Researcher: The target is a CBS domain-containing protein from Actinomycetes: MRACDIMTSPVIAVTPDVPAREAAALLVSHGFTATPVVDEDERLIGIVTEADLVRGRYTEGSAGDTPVSSVMTTPVFAMGPGTPVVLIARVMVDDRVRCVPIVDGARLLDVVTRRDLVRALARTDAAIAADVRARLDACAGPGRWTASVHDGEVSIDADFPDEQSARVAVALAEAVPGVAGARVRDTTERIVR

The starting design is a 63-residue minibinder: MEKLYFKQDEDGKFAEITFRNGYWHLHVETDDYEVRIIEPTYEEIMKNAKDYGVENVEYYELQ

This is the structural model for those sequences.
Amino acid sequence: MRACDIMTSPVIAVTPDVPAREAAALLVSHGFTATPVVDEDERLIGIVTEADLVRGRYTEGSAGDTPVSSVMTTPVFAMGPGTPVVLIARVMVDDRVRCVPIVDGARLLDVVTRRDLVRALARTDAAIAADVRARLDACAGPGRWTASVHDGEVSIDADFPDEQSARVAVALAEAVPGVAGARVRDTTERIVR
Amino acid sequence: MEKLYFKQDEDGKFAEITFRNGYWHLHVETDDYEVRIIEPTYEEIMKNAKDYGVENVEYYELQ
């Protein structure tokens, strides 16, 4: 699982000269905890967090018209869209970072948050199974093709009328996010794909 | 083993590219910002470096 698999939202960024008050309003209005800072060429140069804004205003006495560049987090830690989620999680823990910008070169694509990581964890075998079953039920009718999931591996149990129906069932299951693999079982033997 | 490819320290810009713990690391620091980027591949980290204006990258190993 990589950063591109869990990035979910269009990113909103600010320039370094945006007043801290305006960055704060943006975070509140969108429910964000942080927003990336980009230069005129849309290169990632920083990130401003709720913590930065609170510290700047209430601990350091910065005025509301203070530019975000004066209060933003430095260094900003960023990664590519192909970065393994395990590494992103490790950096968040080790460097106490809640939000990691995702870049292609220097160009900002999105951010990965703790919430995105938690959402990925919440994709349990039960959640995967529910999504797989919904797709199977939509195709074959309720309860006709059943599925079980273990560590993201899907087993589809049914009396398939033909091999094409078995291939369709596997394809439907494999389209579900979080599925590591899918296979069919019939009433007389197991078939491993 | 850590590898240092190049440090650029001129015109108010410091940059460093290393390989450690199986990943490529770029550090760019200017008077205005500081960015640290981690990538799985050399090709990706070199694209990052180029976009931040890091040039003349040379390879050598640190002991």
């Amino acid at each position: 699982m990589r950063a591109c698999d869990i990035m979910t939202s269009p990113v909103i960024a600010v320039t370094p000269d945006v007043p801290a008050r305006e960055a704060a309003a943006l975070l509140v209005s969108h429910g964000f905890t942080a927003t990336p800072v980009v230069d005129e060429d849309e290169r990632l140069i920083g990130i401003v967090t709720e913590a930065d804004l609170v510290r700047g205003r209430y601990t350091e006495g910065s005025a509301g018209d203070t530019p975000v560049s004066s209060v933003m987090t430095t260094p900003v830690f960023a990664m590519g869209p192909g970065t393994p989620v395990v590494l992103i999680a490790r950096v968040m823990v080790d460097d106490r970072v809640r939000c990691v910008p995702i870049v292609d070169g220097a160009r900002l694509l999105d951010v990965v948050t703790r919430r995105d990581l938690v959402r990925a964890l919440a994709r349990t075998d039960a959640a995967i199974a529910a999504d797989v079953r919904a797709r199977l039920d939509a195709c074959a009718g309720p309860g006709r093709w059943t599925a079980s999931v273990h560590d993201g591996e899907v087993s589809i149990d049914a009396d398939f009328p033909d091999e094409q129906s078995a291939r369709v069932a596997v394809a439907l299951a494999e389209a579900v996010p979080g599925v590591a693999g899918a296979r069919v079982r019939d009433t007389t033997e197991r078939i491993v794909r | 083993m850590e590898k240092l490819y190049f440090k650029q320290d001129e015109d108010g810009k410091f940059a460093e590219i290393t390989f450690r713990n199986g990943y490529w690391h770029l550090h760019v620091e200017t008077d205005d910002y500081e960015v640290r980027i981690i990538e799985p591949t050399y090709e990706e980290i070199m694209k990052n470096a180029k976009d931040y204006g890091v040039e003349n990258v040379e390879y050598y190993e640190l002991q």

Where do they meet?

Modeller: Every structure and binding outcome here is computed, and none is measured. The binder's fourth strand, Tyr33 to Glu39, pairs with the target's strand at Val76 to Ala78. The binder's first helix meets the target's Arg43, Leu44 and Asp104 to Ala106, while its Tyr23 rests on the target's Leu87.

Researcher: Each trial changes the parent sequence, meaning the best binder so far. Take lysine in place of Arg36, leucine in place of Ile37 and leucine in place of Pro40. Is the effect on affinity positive, negative or null?

Modeller: Null, as predicted, so the parent stays. Like arginine, lysine lies against the target's Pro75 and Phe77. Leu37 loses the target's Val103, while Leu40 settles against its Pro84, which proline only grazes.

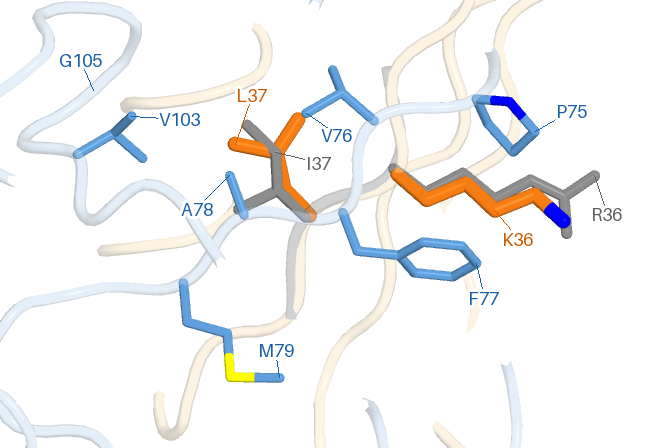
Lysine in place of Arg36 and leucine in place of Ile37 near the target's Phe77, Ala78 and Val103, with old side chains gray, new ones orange and target residues blue. Each close-up shows one of several predicted models, with close polar atoms joined by dashes; some don't hold up in repeat predictions, and the text doesn't count them.

Researcher: Could asparagine in place of Arg36, with leucine in place of Tyr52, cost the binder some grip?

Modeller: Yes, the predicted grip loosens greatly, and no reliable complex emerges. Tyr52 ordinarily touches the target's Leu44 and Ala106 and hydrogen-bonds to the Leu44 backbone. Leucine has no hydroxyl for that, and asparagine is much shorter than arginine, so either could matter.

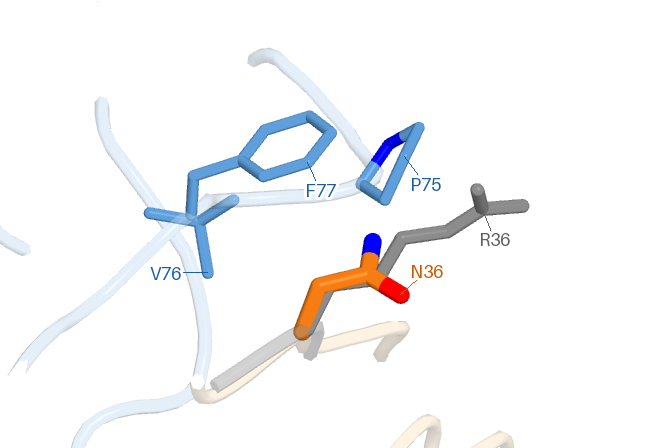
Asparagine in place of Arg36, beside the target's Pro75, Val76 and Phe77.

Researcher: Would arginine in place of Lys47 and valine in place of Tyr52 raise or lower binding?

Modeller: Lower it sharply, the prediction says, leaving the placement uncertain. Lys47 forms a salt bridge with the target's Asp104. Arginine keeps the charge, so I suspect the lost tyrosine more, though neither change is isolated.

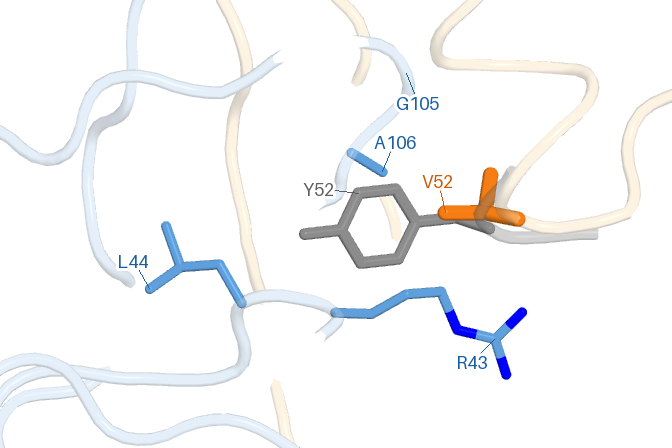
Valine in place of Tyr52, near the target's Arg43, Leu44 and Ala106.

Researcher: Is a variant with phenylalanine in place of Val35, leucine in place of Ile38 and leucine in place of Asp51 the better binder?

Modeller: No, it is predicted far worse, with no trustworthy arrangement. In the parent, Val35 fits against the target's Ile45 and Val76, Ile38 against its Met79, and Asp51 hydrogen-bonds to its Ala106 backbone. A ring might crowd the first spot, and leucine cannot supply aspartate's bond.

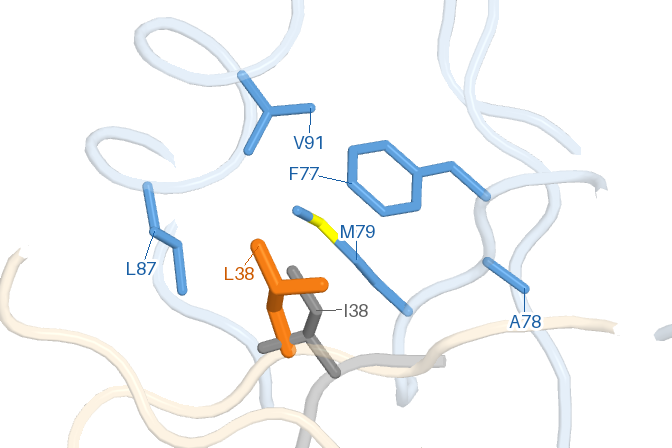
Leucine in place of Ile38, near the target's Phe77, Met79 and Leu87.

Researcher: What is the effect of isoleucine in place of Glu34, tyrosine in place of Glu39 and tyrosine in place of Asn48?

Modeller: Strongly negative in the prediction, which cannot place the binder with confidence. The original residues meet the target's Pro75, Gly80 backbone and Gly105, respectively. Rings may be too bulky so near the backbone, but the cause is unresolved.

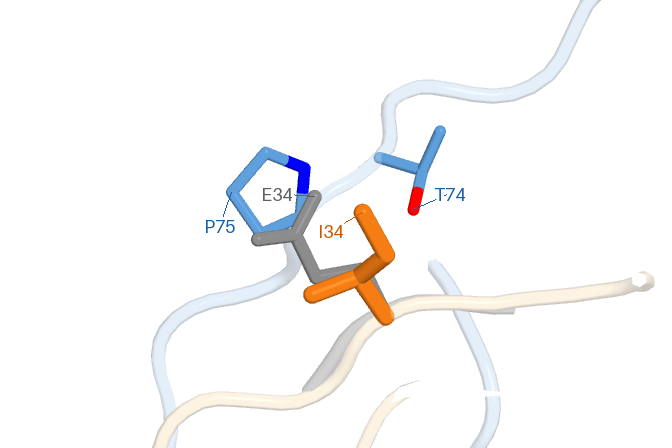
Isoleucine in place of Glu34, beside the target's Thr74 and Pro75.

Researcher: Could glutamine in place of Glu39 and serine in place of Asn48 loosen the grip?

Modeller: No, the predicted grip tightens, and this becomes the parent sequence. Glutamine keeps the hydrogen bond to the target's Gly80 backbone while shedding a charge. Serine still touches the target's Gly105 and adds a bond to its backbone. Small or neutral polar groups plausibly suit these loops, though the credit belongs to the pair.

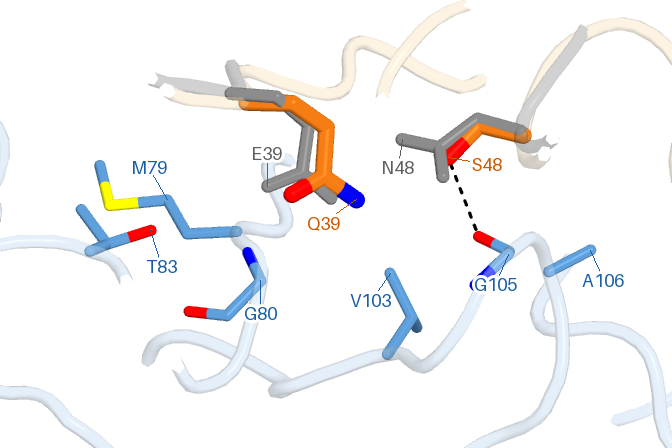
Glutamine in place of Glu39 and serine in place of Asn48, near the target's Gly80 and Gly105.

Researcher: Would lysine in place of Arg36 and valine in place of Ile37 raise or lower binding?

Modeller: Neither; predicted binding holds, and the parent stays. Lysine preserves arginine's contacts. The shorter valine keeps the target's Ala78 but misses its Val103, suggesting that contact is dispensable.

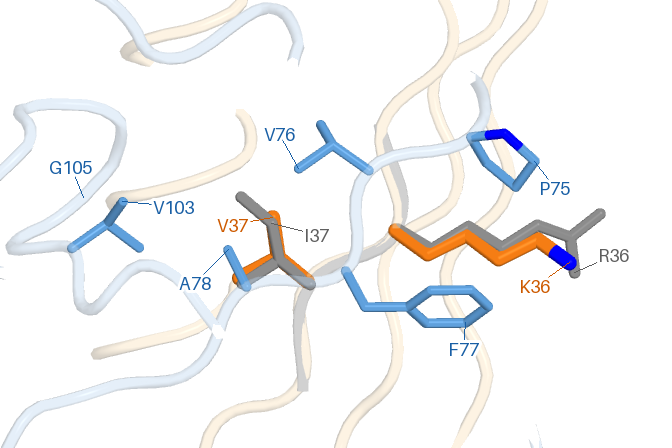
Lysine in place of Arg36 and valine in place of Ile37, near the target's Phe77, Ala78 and Val103.

Researcher: Does the binder do better with phenylalanine in place of Arg36, phenylalanine in place of Ile37 and histidine in place of Gln39?

Modeller: No, it is predicted far worse. Yet the old contacts at these positions persist, His39 adds the target's Met79, and the binder's Glu34 and Tyr52 gain contacts too. The contacts do not explain this loss.

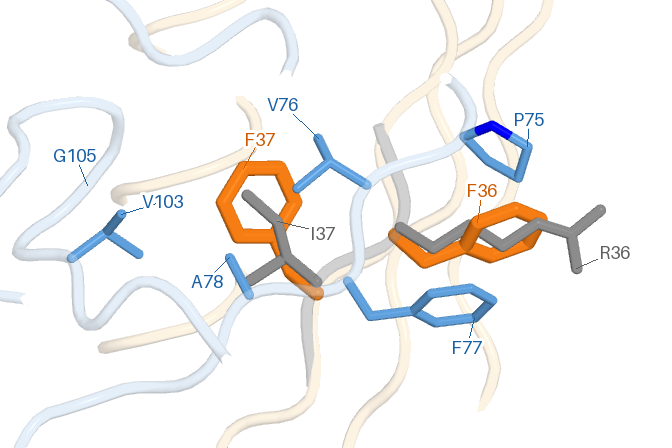
Phenylalanine in place of both Arg36 and Ile37, near the target's Pro75, Phe77 and Val103.

Researcher: Is the effect of glutamate in place of Arg36 and tyrosine in place of Ile37 positive, negative or null?

Modeller: Negative, by a large predicted margin. Glutamate reverses the charge and loses the target's Pro75. Tyr37 reaches the target's Ala106, while the binder's Tyr52 no longer nestles against Leu44 there. The added ring may disturb that neighbouring contact.

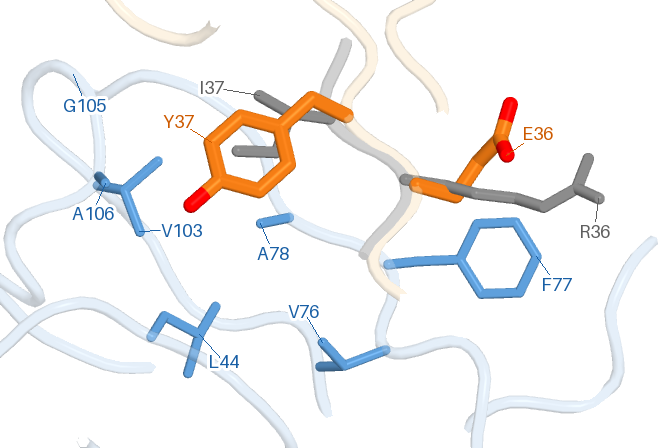
Glutamate in place of Arg36 and tyrosine in place of Ile37, near the target's Leu44, Phe77 and Ala106.

Researcher: Could lysine in place of Arg36, isoleucine in place of Met46 and isoleucine in place of Val57 cost some grip?

Modeller: No, the modelled grip tightens, and all three carry forward into a new parent. Lysine repeats arginine's contacts, and positions 46 and 57 have no steady contact with the target before or after. The isoleucines might firm up the binder's own fold, but that is conjecture.

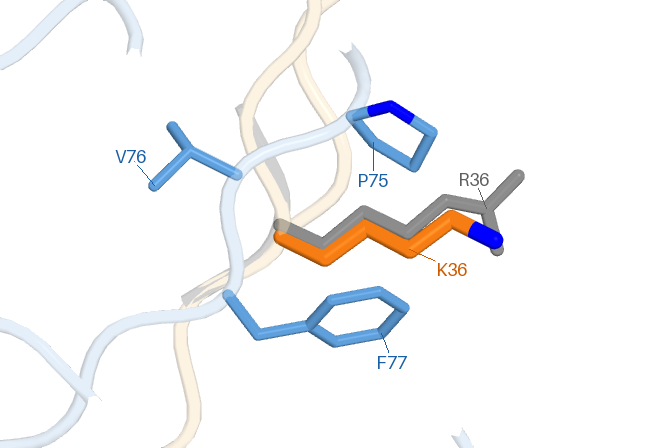
Lysine in place of Arg36, beside the target's Pro75, Val76 and Phe77.

Researcher: Would lysine in place of Asp32 and lysine in place of Glu55 raise or lower binding?

Modeller: Neither, by prediction, so the parent stands. Both reverse charges in binder loops, but either residue at 32 merely brushes the target's Met72, and position 55 makes no lasting contact.

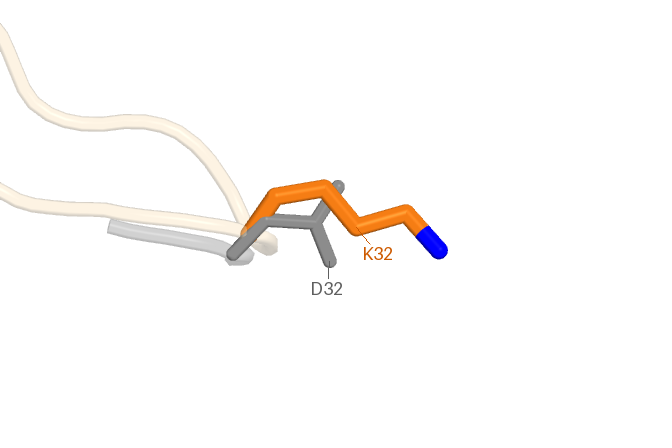
Lysine in place of Asp32, with no target residue close enough to draw.

Researcher: Is a variant with glutamate in place of Lys36, leucine in place of Ile38 and phenylalanine in place of Tyr52 the better binder?

Modeller: No, predicted worse. Glu36 loses the target's Phe77. Phe52, lacking the hydroxyl, loses the Leu44 hydrogen bond and touches only Ala106 on the target. Leu38 gains the target's Phe77, Leu87 and a backbone bond to Gly80, but the binder's Ile37 lets go of Ala78 and its Gln39 of Gly80. Those losses may outweigh the gains.

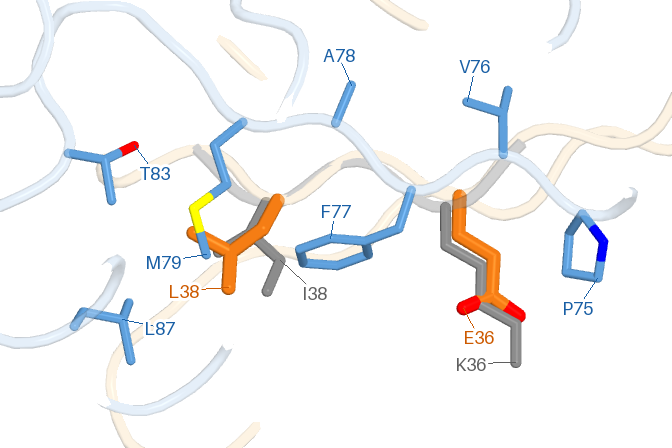
Leucine in place of Ile38 and glutamate in place of Lys36, near the target's Pro75, Phe77, Met79 and Leu87.

Researcher: What effect do phenylalanine in place of Tyr23, valine in place of Ile37 and leucine in place of Tyr59 have?

Modeller: The predicted effect is null, and the parent remains. Phe23 covers the target's Pro84 and Leu87 as tyrosine now does, so the hydroxyl seems unnecessary. Val37 again misses the target's Val103, and position 59 stays out of the interface.

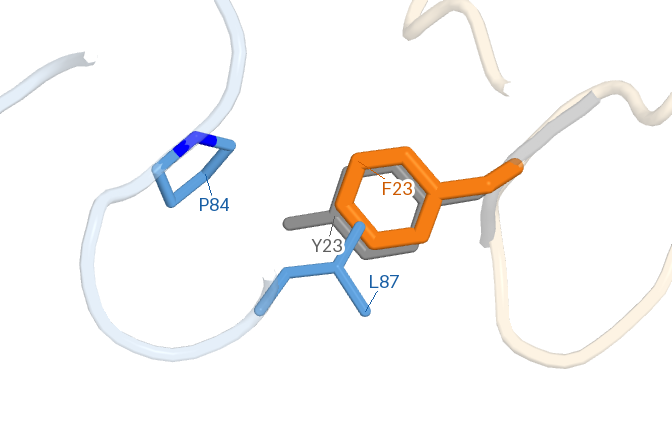
Phenylalanine in place of Tyr23, beside the target's Pro84 and Leu87.

Researcher: Could glutamate in place of Asp9, phenylalanine in place of Tyr23 and valine in place of Ile37 loosen the grip?

Modeller: No, the predicted grip stays about as before, and the parent is kept. Position 9 has no steady target contact, and Phe23 and Val37 behave as in the previous trial.

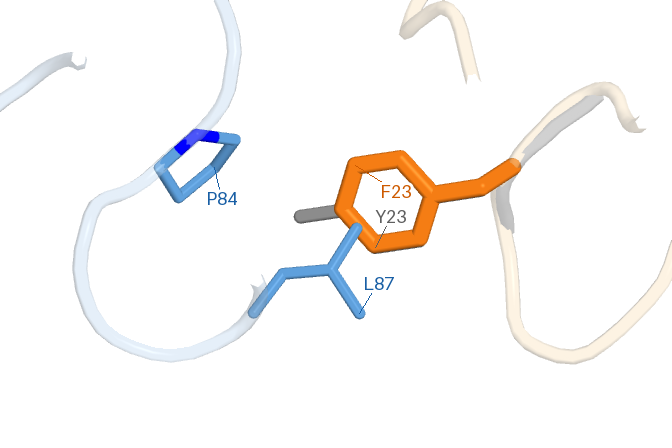
Phenylalanine in place of Tyr23, with the target's Pro84 and Leu87.

Researcher: Would arginine in place of Tyr23, isoleucine in place of Tyr33 and tyrosine in place of Ile38 raise or lower binding?

Modeller: Lower it greatly, according to the prediction. Arg23 loses the target's Pro84 and brings a charge beside its nonpolar Leu87, perhaps a poor match. Ile33 still touches the target's Ile45, and Tyr38 adds its Phe77 and a backbone bond to Gly80. The contacts explain little of so large a drop.

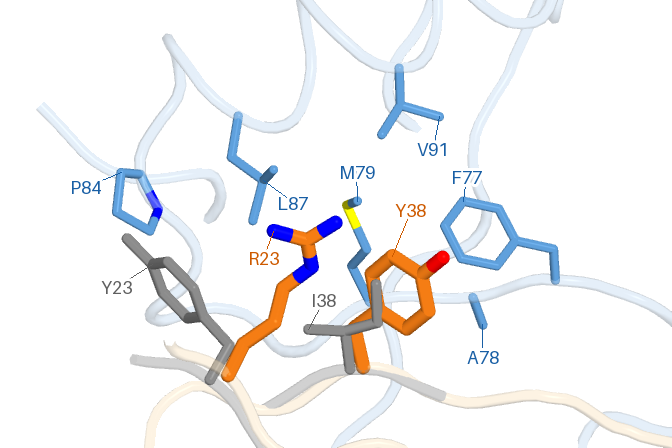
Tyrosine in place of Ile38 and arginine in place of Tyr23, near the target's Phe77, Met79, Pro84 and Leu87.

Researcher: Which design is best overall?

Modeller: The one carrying Lys36, Gln39, Ile46, Ser48 and Ile57, predicted to bind better than the start, with a confidently modelled interface: MEKLYFKQDEDGKFAEITFRNGYWHLHVETDDYEVKIIQPTYEEIIKSAKDYGVENIEYYELQ

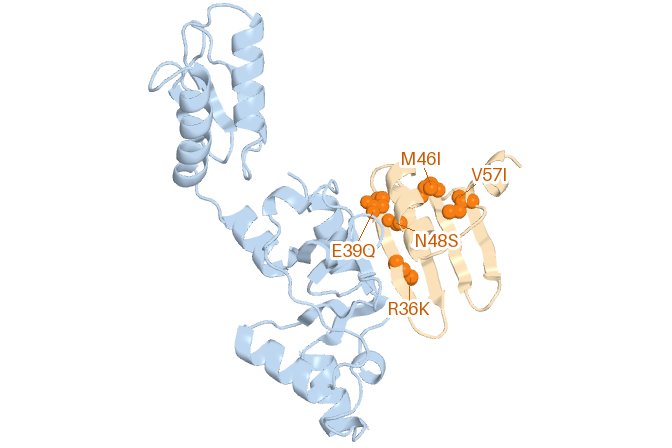
The final complex, with the target pale blue, the binder pale orange and side chains that differ from the start as orange spheres.

Researcher: What does this target want from a binder?

Modeller: The predictions favor a strand whose backbone, at positions 34, 36 and 38, pairs with the target's Val76 and Ala78. Along it, they favor lysine or arginine at 36, over the target's Pro75 and Phe77, and aliphatic side chains at 35, 37 and 38, with leeway for valine or leucine at 37. Binder position 23 suits an aromatic ring against the target's Pro84 and Leu87.

For the target's loops, the favored design offers hydrogen bonds from Gln39, Ser48, Asp51 and Tyr52, plus the Lys47 salt bridge. The predictions argue against replacing Tyr52 or Ile38, putting glutamate at 36, or adding rings from 35 to 39. Every trial combines changes, so these preferences are inferences, and extra contacts alone do not ensure better predicted binding.